# Fitting a nanobody to a thioredoxin domain

The site on this thioredoxin domain-containing protein from Taeniidae posed a mixed chemical problem. Built largely from loops, it set aromatic rings beside positively charged side chains and backbone groups. A binder had to cover the rings without stranding the polar groups away from water.

Target sequence: MSKYEGSVQELDPHRLGQIEKQSRYSKTTHVILFYAAWCGHCEDLMSTFNEAAKVLSAKYSDIAFGKIDASKYKQELVHHDIKGYPTLMTLVDGNYKKFSGKRTLENISDFVGNSMSK

Starting nanobody sequence: QVQLVESGGGVVQPGRSLRLSCAASGSTSGIKIMGWYRQAPGKQRELVASIFLLGGSTNYADSVKGRFTISRDNSKNTMYLQMNSLKPEDTAVYYCYAEEALIVDPDGVTGYAYWGQGTQVTVSS

This is the structural model for those sequences.
């Protein structure tokens, strides 16, 4: 189990639920990739997502990165309204925001930075 | 469209085994993952096991690791769950599920999930 900055944590529904409950009481921004293990577009994104975790964790102290297989946990994640793969979201103060646009390090970094702003 | 039909449920004594089957029919070429969920009375449906059709990678809930084995007949769209060392806690309706990939566009994939009708497994003396 990695504790280093920049680690992407593999999540299950129980751990995701804990993160969601704590989000309103924590300053931590969670960046969560909902993926499917069989999805090639998810595999293509994974290297960029891992790099974003490294870069942004070095820049911000209150950020955590996770991923969860939403095809494996289809029923448990029914209320997250995951319509396709990959889906990238931030969770800030109990609220999800969904990334849209070209999946570059710059665009993901901007999205995360904007999600952290009040 | 895909149809999933479960079979093999029943009543057994603790410590015994059962084998569940899930036959997929219809337009099955897009299926990427199959698996088993179960739902005990008054509880939410929970993942038991899944198998990735390409490559055969498997996943199991902690509560069934070492006792249950998921497998697939590569020549058929039939999935199996071998349930050994059954406990009263395994009593539930077991549902087969499958997810197929729809081709949406070059930047993503929409999945579509199918569910079977369920088969009852009861473990009691």
């Amino acid at each position: 189990m990695s504790k280093y900055e920049g680690s992407v944590q593999e999540l299950d529904p129980h751990r995701l639920g804990q993160i969601e409950k704590q989000s309103r009481y924590s300053k931590t921004t969670h960046v969560i990739l909902f993926y499917a293990a069989w999805c090639g577009h998810c595999e293509d994104l994974m290297s960029t997502f891992n790099e974003a975790a490294k870069v942004l964790s070095a820049k911000y102290s209150d950020i955590a990165f996770g991923k969860i297989d939403a095809s494996k946990y289809k029923q448990e994640l029914v209320h997250h309204d995951i319509k396709g793969y990959p889906t990238l979201m931030t969770l800030v103060d109990g609220n999800y925001k969904k990334f849209s646009g070209k999946r570059t390090l710059e665009n993901i970094s901007d999205f995360v930075g904007n999600s952290m702003s009040k | 469209q895909v149809q999933l039909v479960e079979s093999g449920g029943g009543v057994v004594q603790p410590g015994r085994s059962l084998r569940l089957s899930c036959a997929a029919s219809g337009s099955t070429s897009g299926i990427k993952i199959m698996g088993w969920y179960r739902q005990a009375p008054g509880k939410q449906r929970e993942l038991v096991a899944s198998i990735f059709l390409l490559g055969g990678s498997t996943n199991y809930a902690d509560s069934v690791k070492g006792r249950f084995t998921i497998s697939r007949d590569n020549s058929k769209n039939t999935m199996y769950l071998q349930m050994n060392s059954l406990k009263p806690e395994d009593t539930a309706v077991y549902y087969c599920y499958a997810e197929e990939a729809l081709i949406v566009d070059p930047d993503g994939v929409t999945g579509y999930a199918y569910w079977g009708q369920g088969t009852q497994v009861t473990v009691s003396s």

Numbering runs sequentially along each chain, not by an antibody scheme, and CDR1 to CDR3 are the binder's variable loops. Each trial edited the baseline, the best design up to that point. All structures and binding effects were computed estimates, which only experiments could confirm.

## Trial 1: G111N

Were the binder to take on G111N, the predicted result would be a large loss of binding. Gly111 in CDR3 had only grazed the target's Lys83 and Tyr85, and the variant could not be placed reliably. A polar amide may have suited this partly aromatic neighborhood poorly.

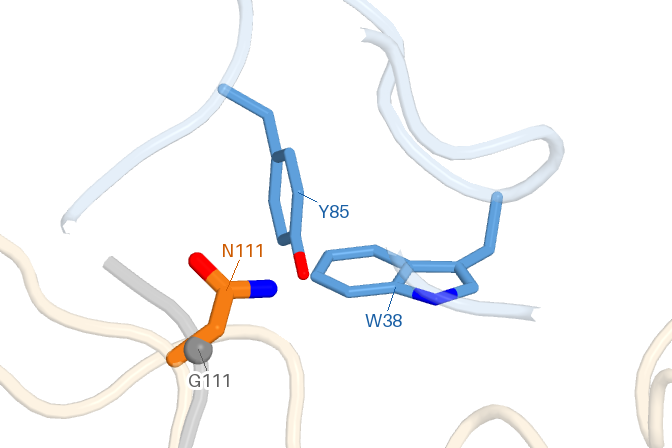
G111N overlaid on the earlier pose near target Trp38 and Tyr85, with the old side chain gray, the new orange and target residues blue. Dashes in these pictures mark polar contacts in a single prediction; the text goes by what most predictions agree on, which may be fewer bonds.

## Trial 2: D107G

Swapping in D107G left a much weaker predicted binder. Asp107 in CDR3 had made a backbone hydrogen bond to the target's Arg103, and no dependable pose emerged without it. Glycine can make backbone bonds too, so perhaps this version of the loop became too flexible.

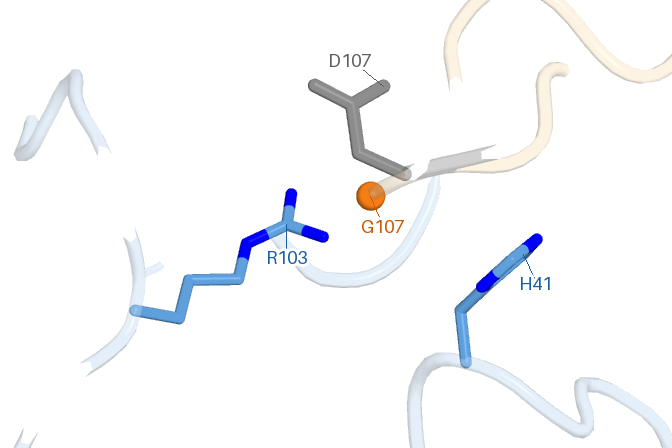
D107G beside target His41 and Arg103.

## Trial 3: F52I, Y97F and D107N

According to the model, F52I, Y97F and D107N likely diminished binding greatly. The binder lost the Phe52 ring that had rested against target Ala37 and Trp38, along with its Tyr97 hydroxyl and Asp107 charge. The new pose was uncertain, and no single edit could be blamed.

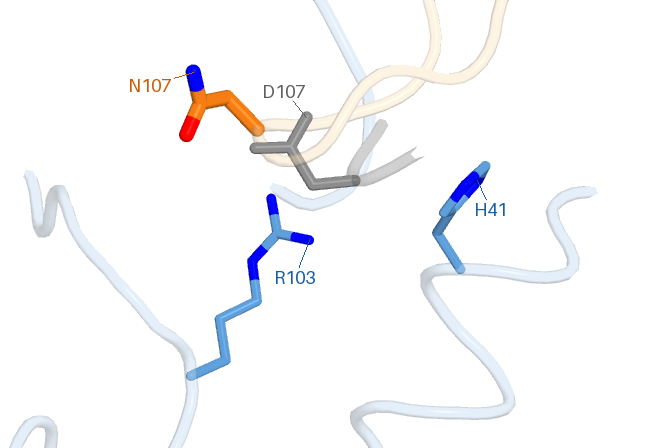
D107N overlaid on the earlier pose near target His41 and Arg103.

## Trial 4: D107G and G108Y

When D107G and G108Y were modeled, the complex was destabilized. The binder's Gly108 had only brushed target His41, Tyr85 and Arg103, and its replacement could not be located with confidence. The loss was smaller than with D107G alone, suggesting that tyrosine partly compensated.

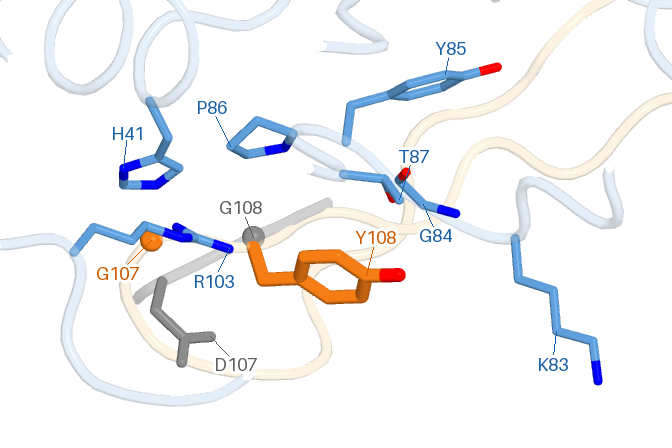
G108Y and D107G near target Gly84, Tyr85 and Arg103.

## Trial 5: S50T, Y97I and D107Y

With S50T, Y97I and D107Y, predicted affinity sank far below the baseline. The binder's Ser50 had lightly touched target Lys72, and its Tyr97 both Ser71 and Lys72. Branching at those positions or bulk at 107 may have interfered, but there was no trustworthy pose to check.

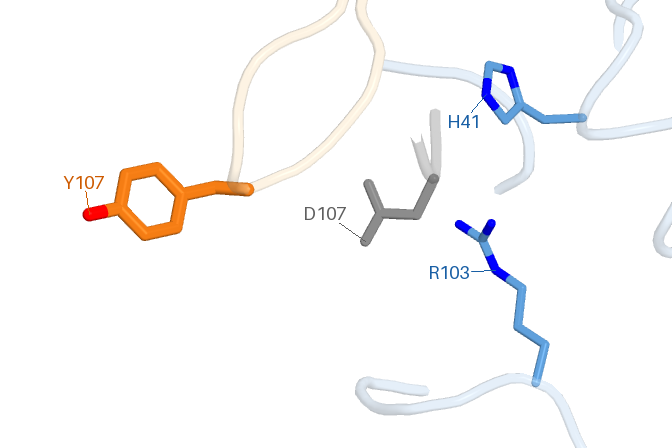
D107Y overlaid on the earlier pose near target His41 and Arg103.

## Trial 6: I103D, D107G, G108Y and T110K

Relative to the baseline, I103D, D107G, G108Y and T110K made a better predicted binder, and all were kept. In CDR3, Asp103 hydrogen-bonded to target His41, where isoleucine had found no lasting partner. The binder's Tyr108 lay against target Gly84 and Tyr85 and hydrogen-bonded to the Gly84 backbone, which a glycine leaves accessible.

The binder's Gly107 retained the backbone bond to target Arg103, its Lys110 stayed marginal, and its Pro106 lost a bond to target His41. Comparison with trial 4 pointed to I103D, T110K or both as the difference, with the new Asp103 bond a plausible cause.

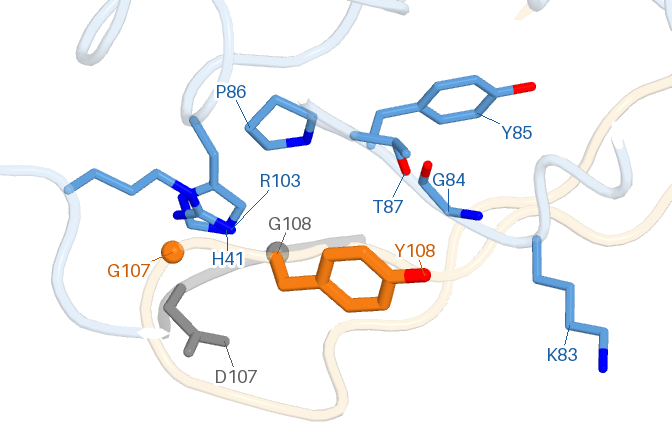
G108Y and D107G near target His41, Gly84, Tyr85 and Arg103.

## Trial 7: I33V, F52Y, N59W and P106Q

Taking on I33V, F52Y, N59W and P106Q brought a large predicted loss of binding and left the pose unresolved. The binder's Ile33 and Phe52 had leaned on target Trp38, and its Asn59 on target Lys72. Tryptophan may have been too large at 59, though no edit was isolated.

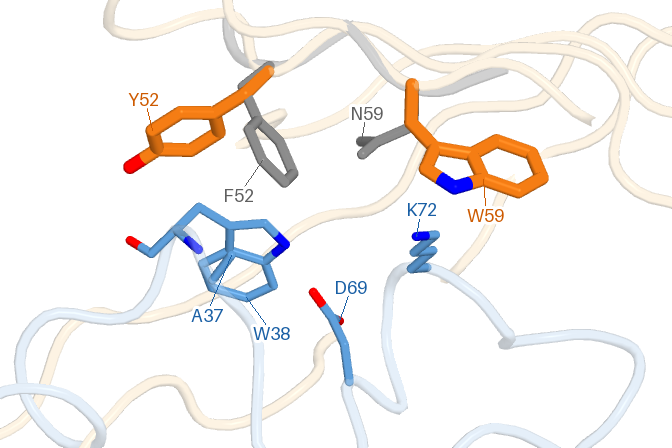
F52Y and N59W overlaid on the earlier pose near target Ala37, Trp38 and Lys72.

## Trial 8: A113D

With A113D swapped in, the binder ended up weaker in the prediction. Its Asp113 kept alanine's contact with target Lys74 and added a salt bridge. However, binder Tyr37 and Tyr97 lost hydrogen bonds to target Glu76 and Ser71 respectively, and binder Asn59 left target Lys72. Those losses apparently outweighed the new charge pair.

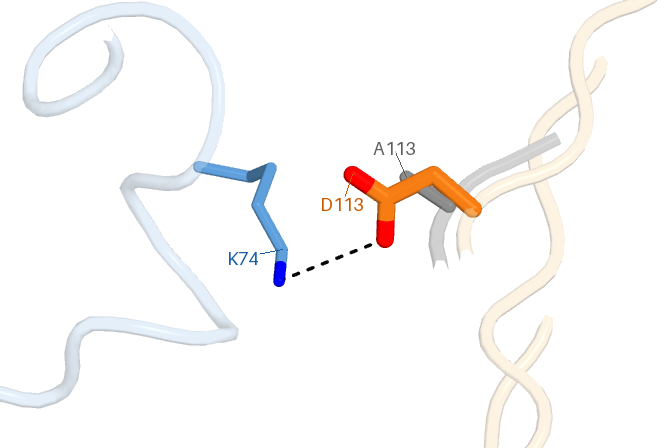
A113D beside target Lys74.

## Trial 9: I33M, E99W and G107N

The model indicated that I33M, E99W and G107N likely diminished binding sharply, and it offered no reliable pose. The binder's Glu99 had touched target Trp38, hydrogen-bonded to Ser71 and Tyr85, and paired with the charge of Lys74. Tryptophan could not reproduce that network, making it a reasonable but unproven suspect.

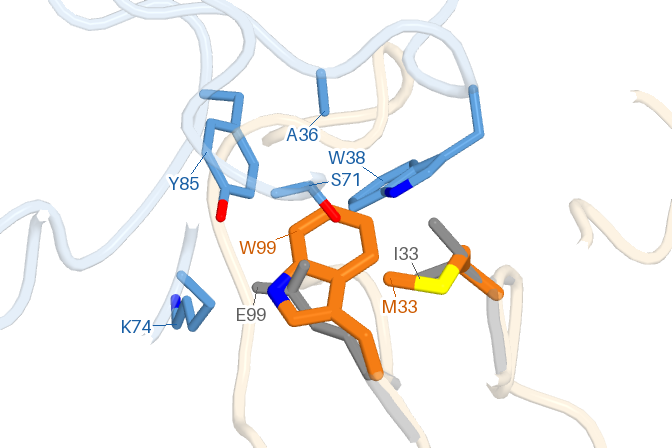
E99W and I33M overlaid on the earlier pose near target Trp38, Ser71, Lys74 and Tyr85.

## Trial 10: L54S and G107D

When L54S and G107D were modeled, the complex was about as stable as before, so the baseline stood. Binder position 54 in CDR2 made no lasting contact either way. Its Asp107 added a salt bridge to target Arg103, an attraction possibly offset by the cost of shedding water.

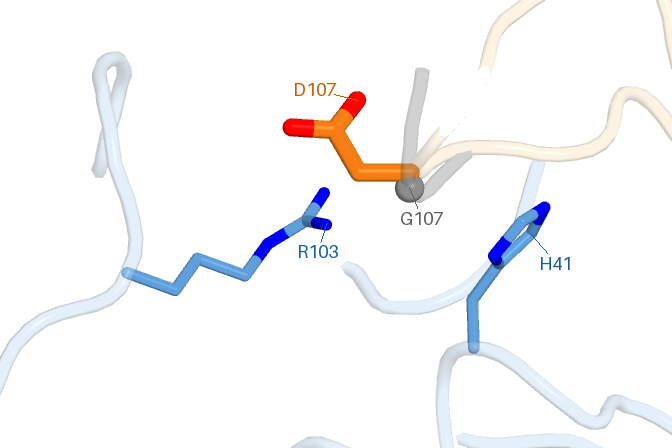
G107D beside target His41 and Arg103.

## Trial 11: Y97Q, E99L, Y108H and V109M

The computed affinity of the Y97Q, E99L, Y108H and V109M variant fell far below the baseline, and its placement was uncertain. These CDR3 positions had together engaged a patch including target Trp38, Ser71, Lys74 and Tyr85. Removing the binder's Glu99 again accompanied a large loss, though any of the edits could have contributed.

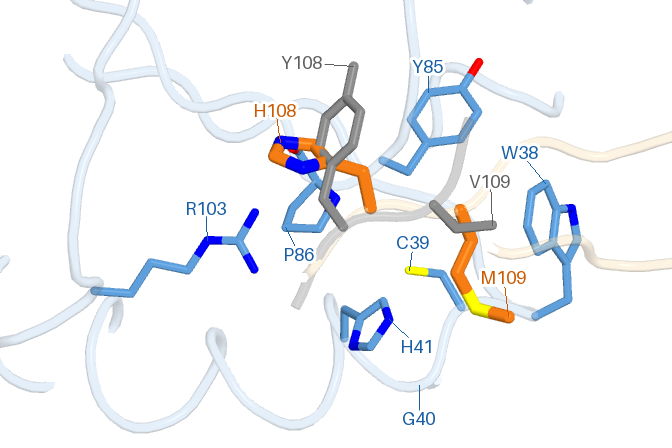
V109M and Y108H near target Trp38, His41 and Tyr85.

## Trial 12: F52Y, G111I and A113D

Compared with the baseline, F52Y, G111I and A113D gave a better predicted binder and were carried forward. Its Ile111 kept glycine's backbone-to-backbone hydrogen bond with target Lys83 while nestling against Trp38, Lys83, Gly84 and Tyr85. Its Asp113 formed a salt bridge with target Lys74, and its Tyr52 stayed on target Trp38.

Elsewhere, binder Glu99 gained a hydrogen bond to target Trp38, while the framework's Tyr37 and Leu47 lost contacts. Since A113D alone had hurt, burying nonpolar surface under Ile111 was an appealing explanation, but it was never tested separately.

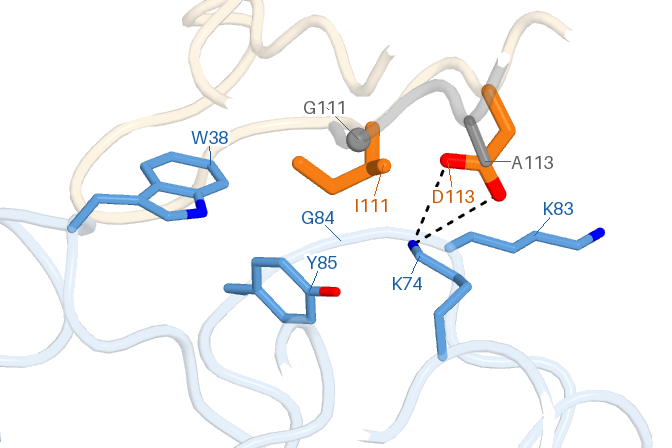
G111I and A113D near target Trp38, Lys74, Lys83 and Tyr85.

## Trial 13: Y112F

Adopting Y112F produced essentially no change in predicted binding, and the edit was set aside. Neither ring at this CDR3 position held a contact with the target, so the hydroxyl seemed dispensable.

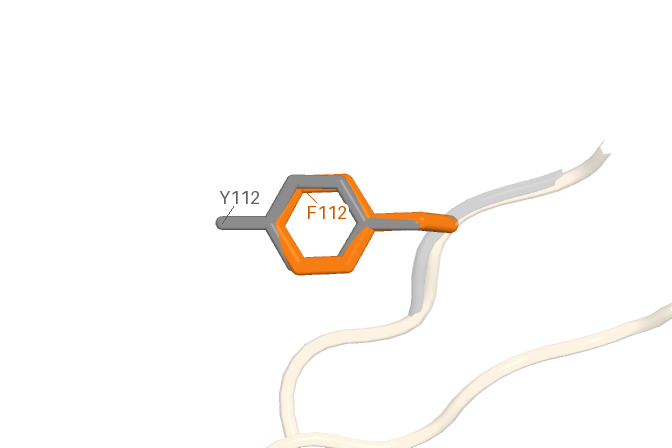
Y112F, with no target residue close enough to draw.

## Trial 14: E100A and Y112F

Swapping in E100A and Y112F yielded a stronger predicted binder, which became the baseline. Because Y112F alone had been neutral, the gain pointed to E100A, at least alongside phenylalanine. Neither CDR3 position steadily touched the target before or after, so contacts did not explain the result.

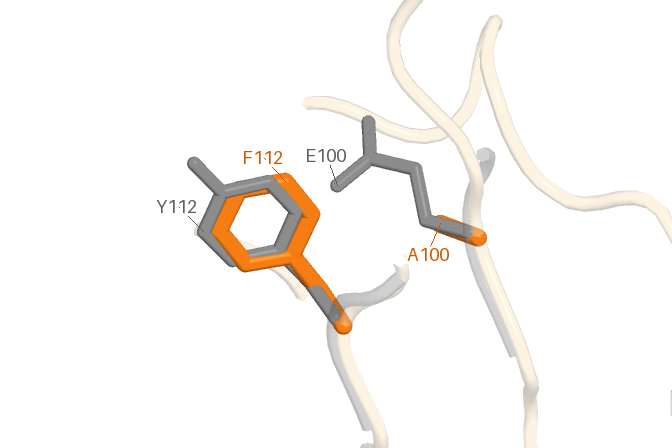
E100A and Y112F, with no target residue close enough to draw.

## Trial 15: G107M

By the model's account, G107M likely diminished binding severely. The binder's Met107 kept the backbone bond to target Arg103 and also lay against that residue, and its neighbors gained contacts with target His41, but its Tyr108 slipped off target Pro86. The loop may have been distorted, although these contacts hardly explained so large a loss.

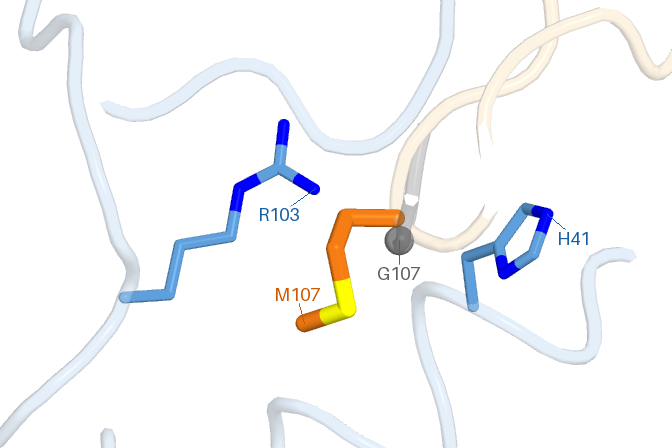
G107M beside target His41 and Arg103.

## Trial 16: I33V

When I33V was modeled, the complex was stabilized, and the edit was kept. This CDR1 residue rested on target Trp38 both before and after. Valine, one carbon shorter, may have fitted more comfortably beside the ring, though the contacts showed no difference. Its presence in trial 7 showed how a group of edits could hide a useful member.

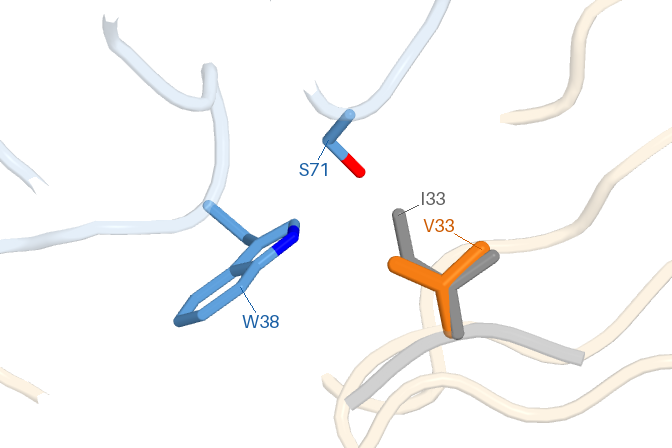
I33V beside target Trp38 and Ser71.

## Trial 17: A101E, Y108N and I111Y

With A101E, Y108N and I111Y, expected affinity dropped far below the baseline, and no credible pose remained. Binder Ala101 and Ile111 had flanked target Trp38, while binder Tyr108 had covered target Gly84 to Pro86 and Arg103. A charge at 101, a missing ring at 108 or crowding at 111 could each have been responsible.

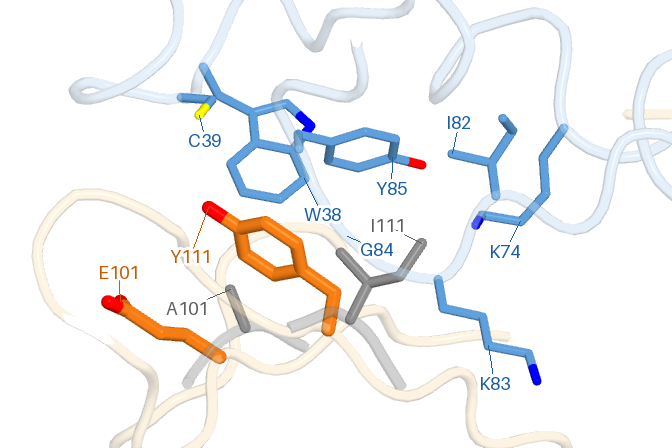
I111Y and A101E near target Trp38, Lys74, Lys83 and Tyr85.

## Trial 18: N59D and P106G

Relative to the baseline, N59D and P106G made a poorer predicted binder. Asp59 in CDR2 scarcely reached target Lys72. The binder's Gly106 gained a backbone hydrogen bond to target Arg103, which proline had only skimmed, but its Tyr108 came away from target Pro86 and Arg103. Losing proline's rigidity may have loosened the loop.

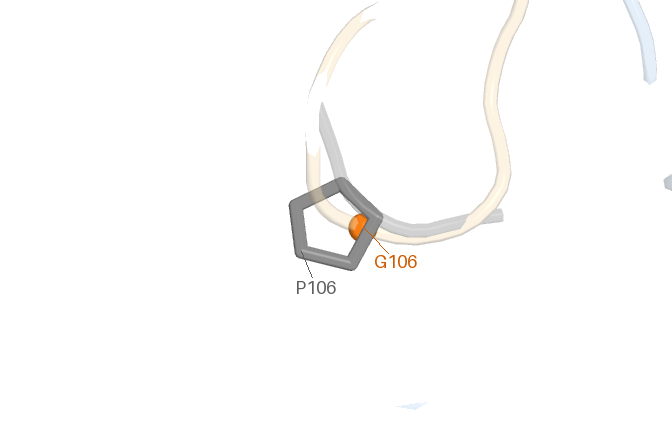
P106G, with no target residue close enough to draw.

## The best design

The best design came from trial 16 and was predicted to bind far better than the start, with a confidently modeled interface. It carried I33V, F52Y, E100A, I103D, D107G, G108Y, T110K, G111I, Y112F and A113D.

Final sequence: QVQLVESGGGVVQPGRSLRLSCAASGSTSGIKVMGWYRQAPGKQRELVASIYLLGGSTNYADSVKGRFTISRDNSKNTMYLQMNSLKPEDTAVYYCYAEAALDVDPGYVKIFDYWGQGTQVTVSS

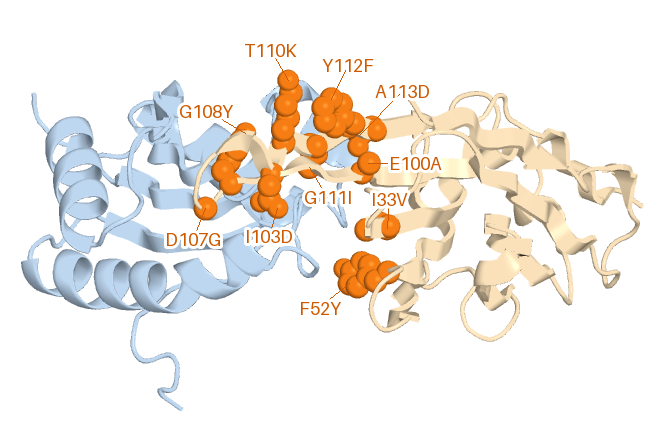
The final complex, with the target pale blue, the binder pale orange and side chains that differ from the start as orange spheres.

## What this target wants from a binder

The predictions favored surrounding the target's Trp38 with compact nonpolar side chains, here binder Val33, Ala101, Val109 and Ile111. The last two also paired backbones with target Tyr85 and Lys83 respectively. A tyrosine at binder position 108 supplied both a ring to cover target Gly84 to Pro86 and a hydrogen bond to that backbone.

The favored design placed acids where they had partners: binder Glu99 among target Trp38, Ser71, Lys74 and Tyr85, binder Asp103 at target His41, and binder Asp113 at target Lys74, the last accepted only alongside other edits. Away from direct contact, alanine was preferred to glutamate at binder position 100.

The predictions disfavored asparagine at binder position 111 and methionine at 107, and, less conclusively, replacing its Glu99, Pro106 or Tyr108. They also argued against trusting an added salt bridge or extra contact by itself, since an edit's value depended on the rest of the interface.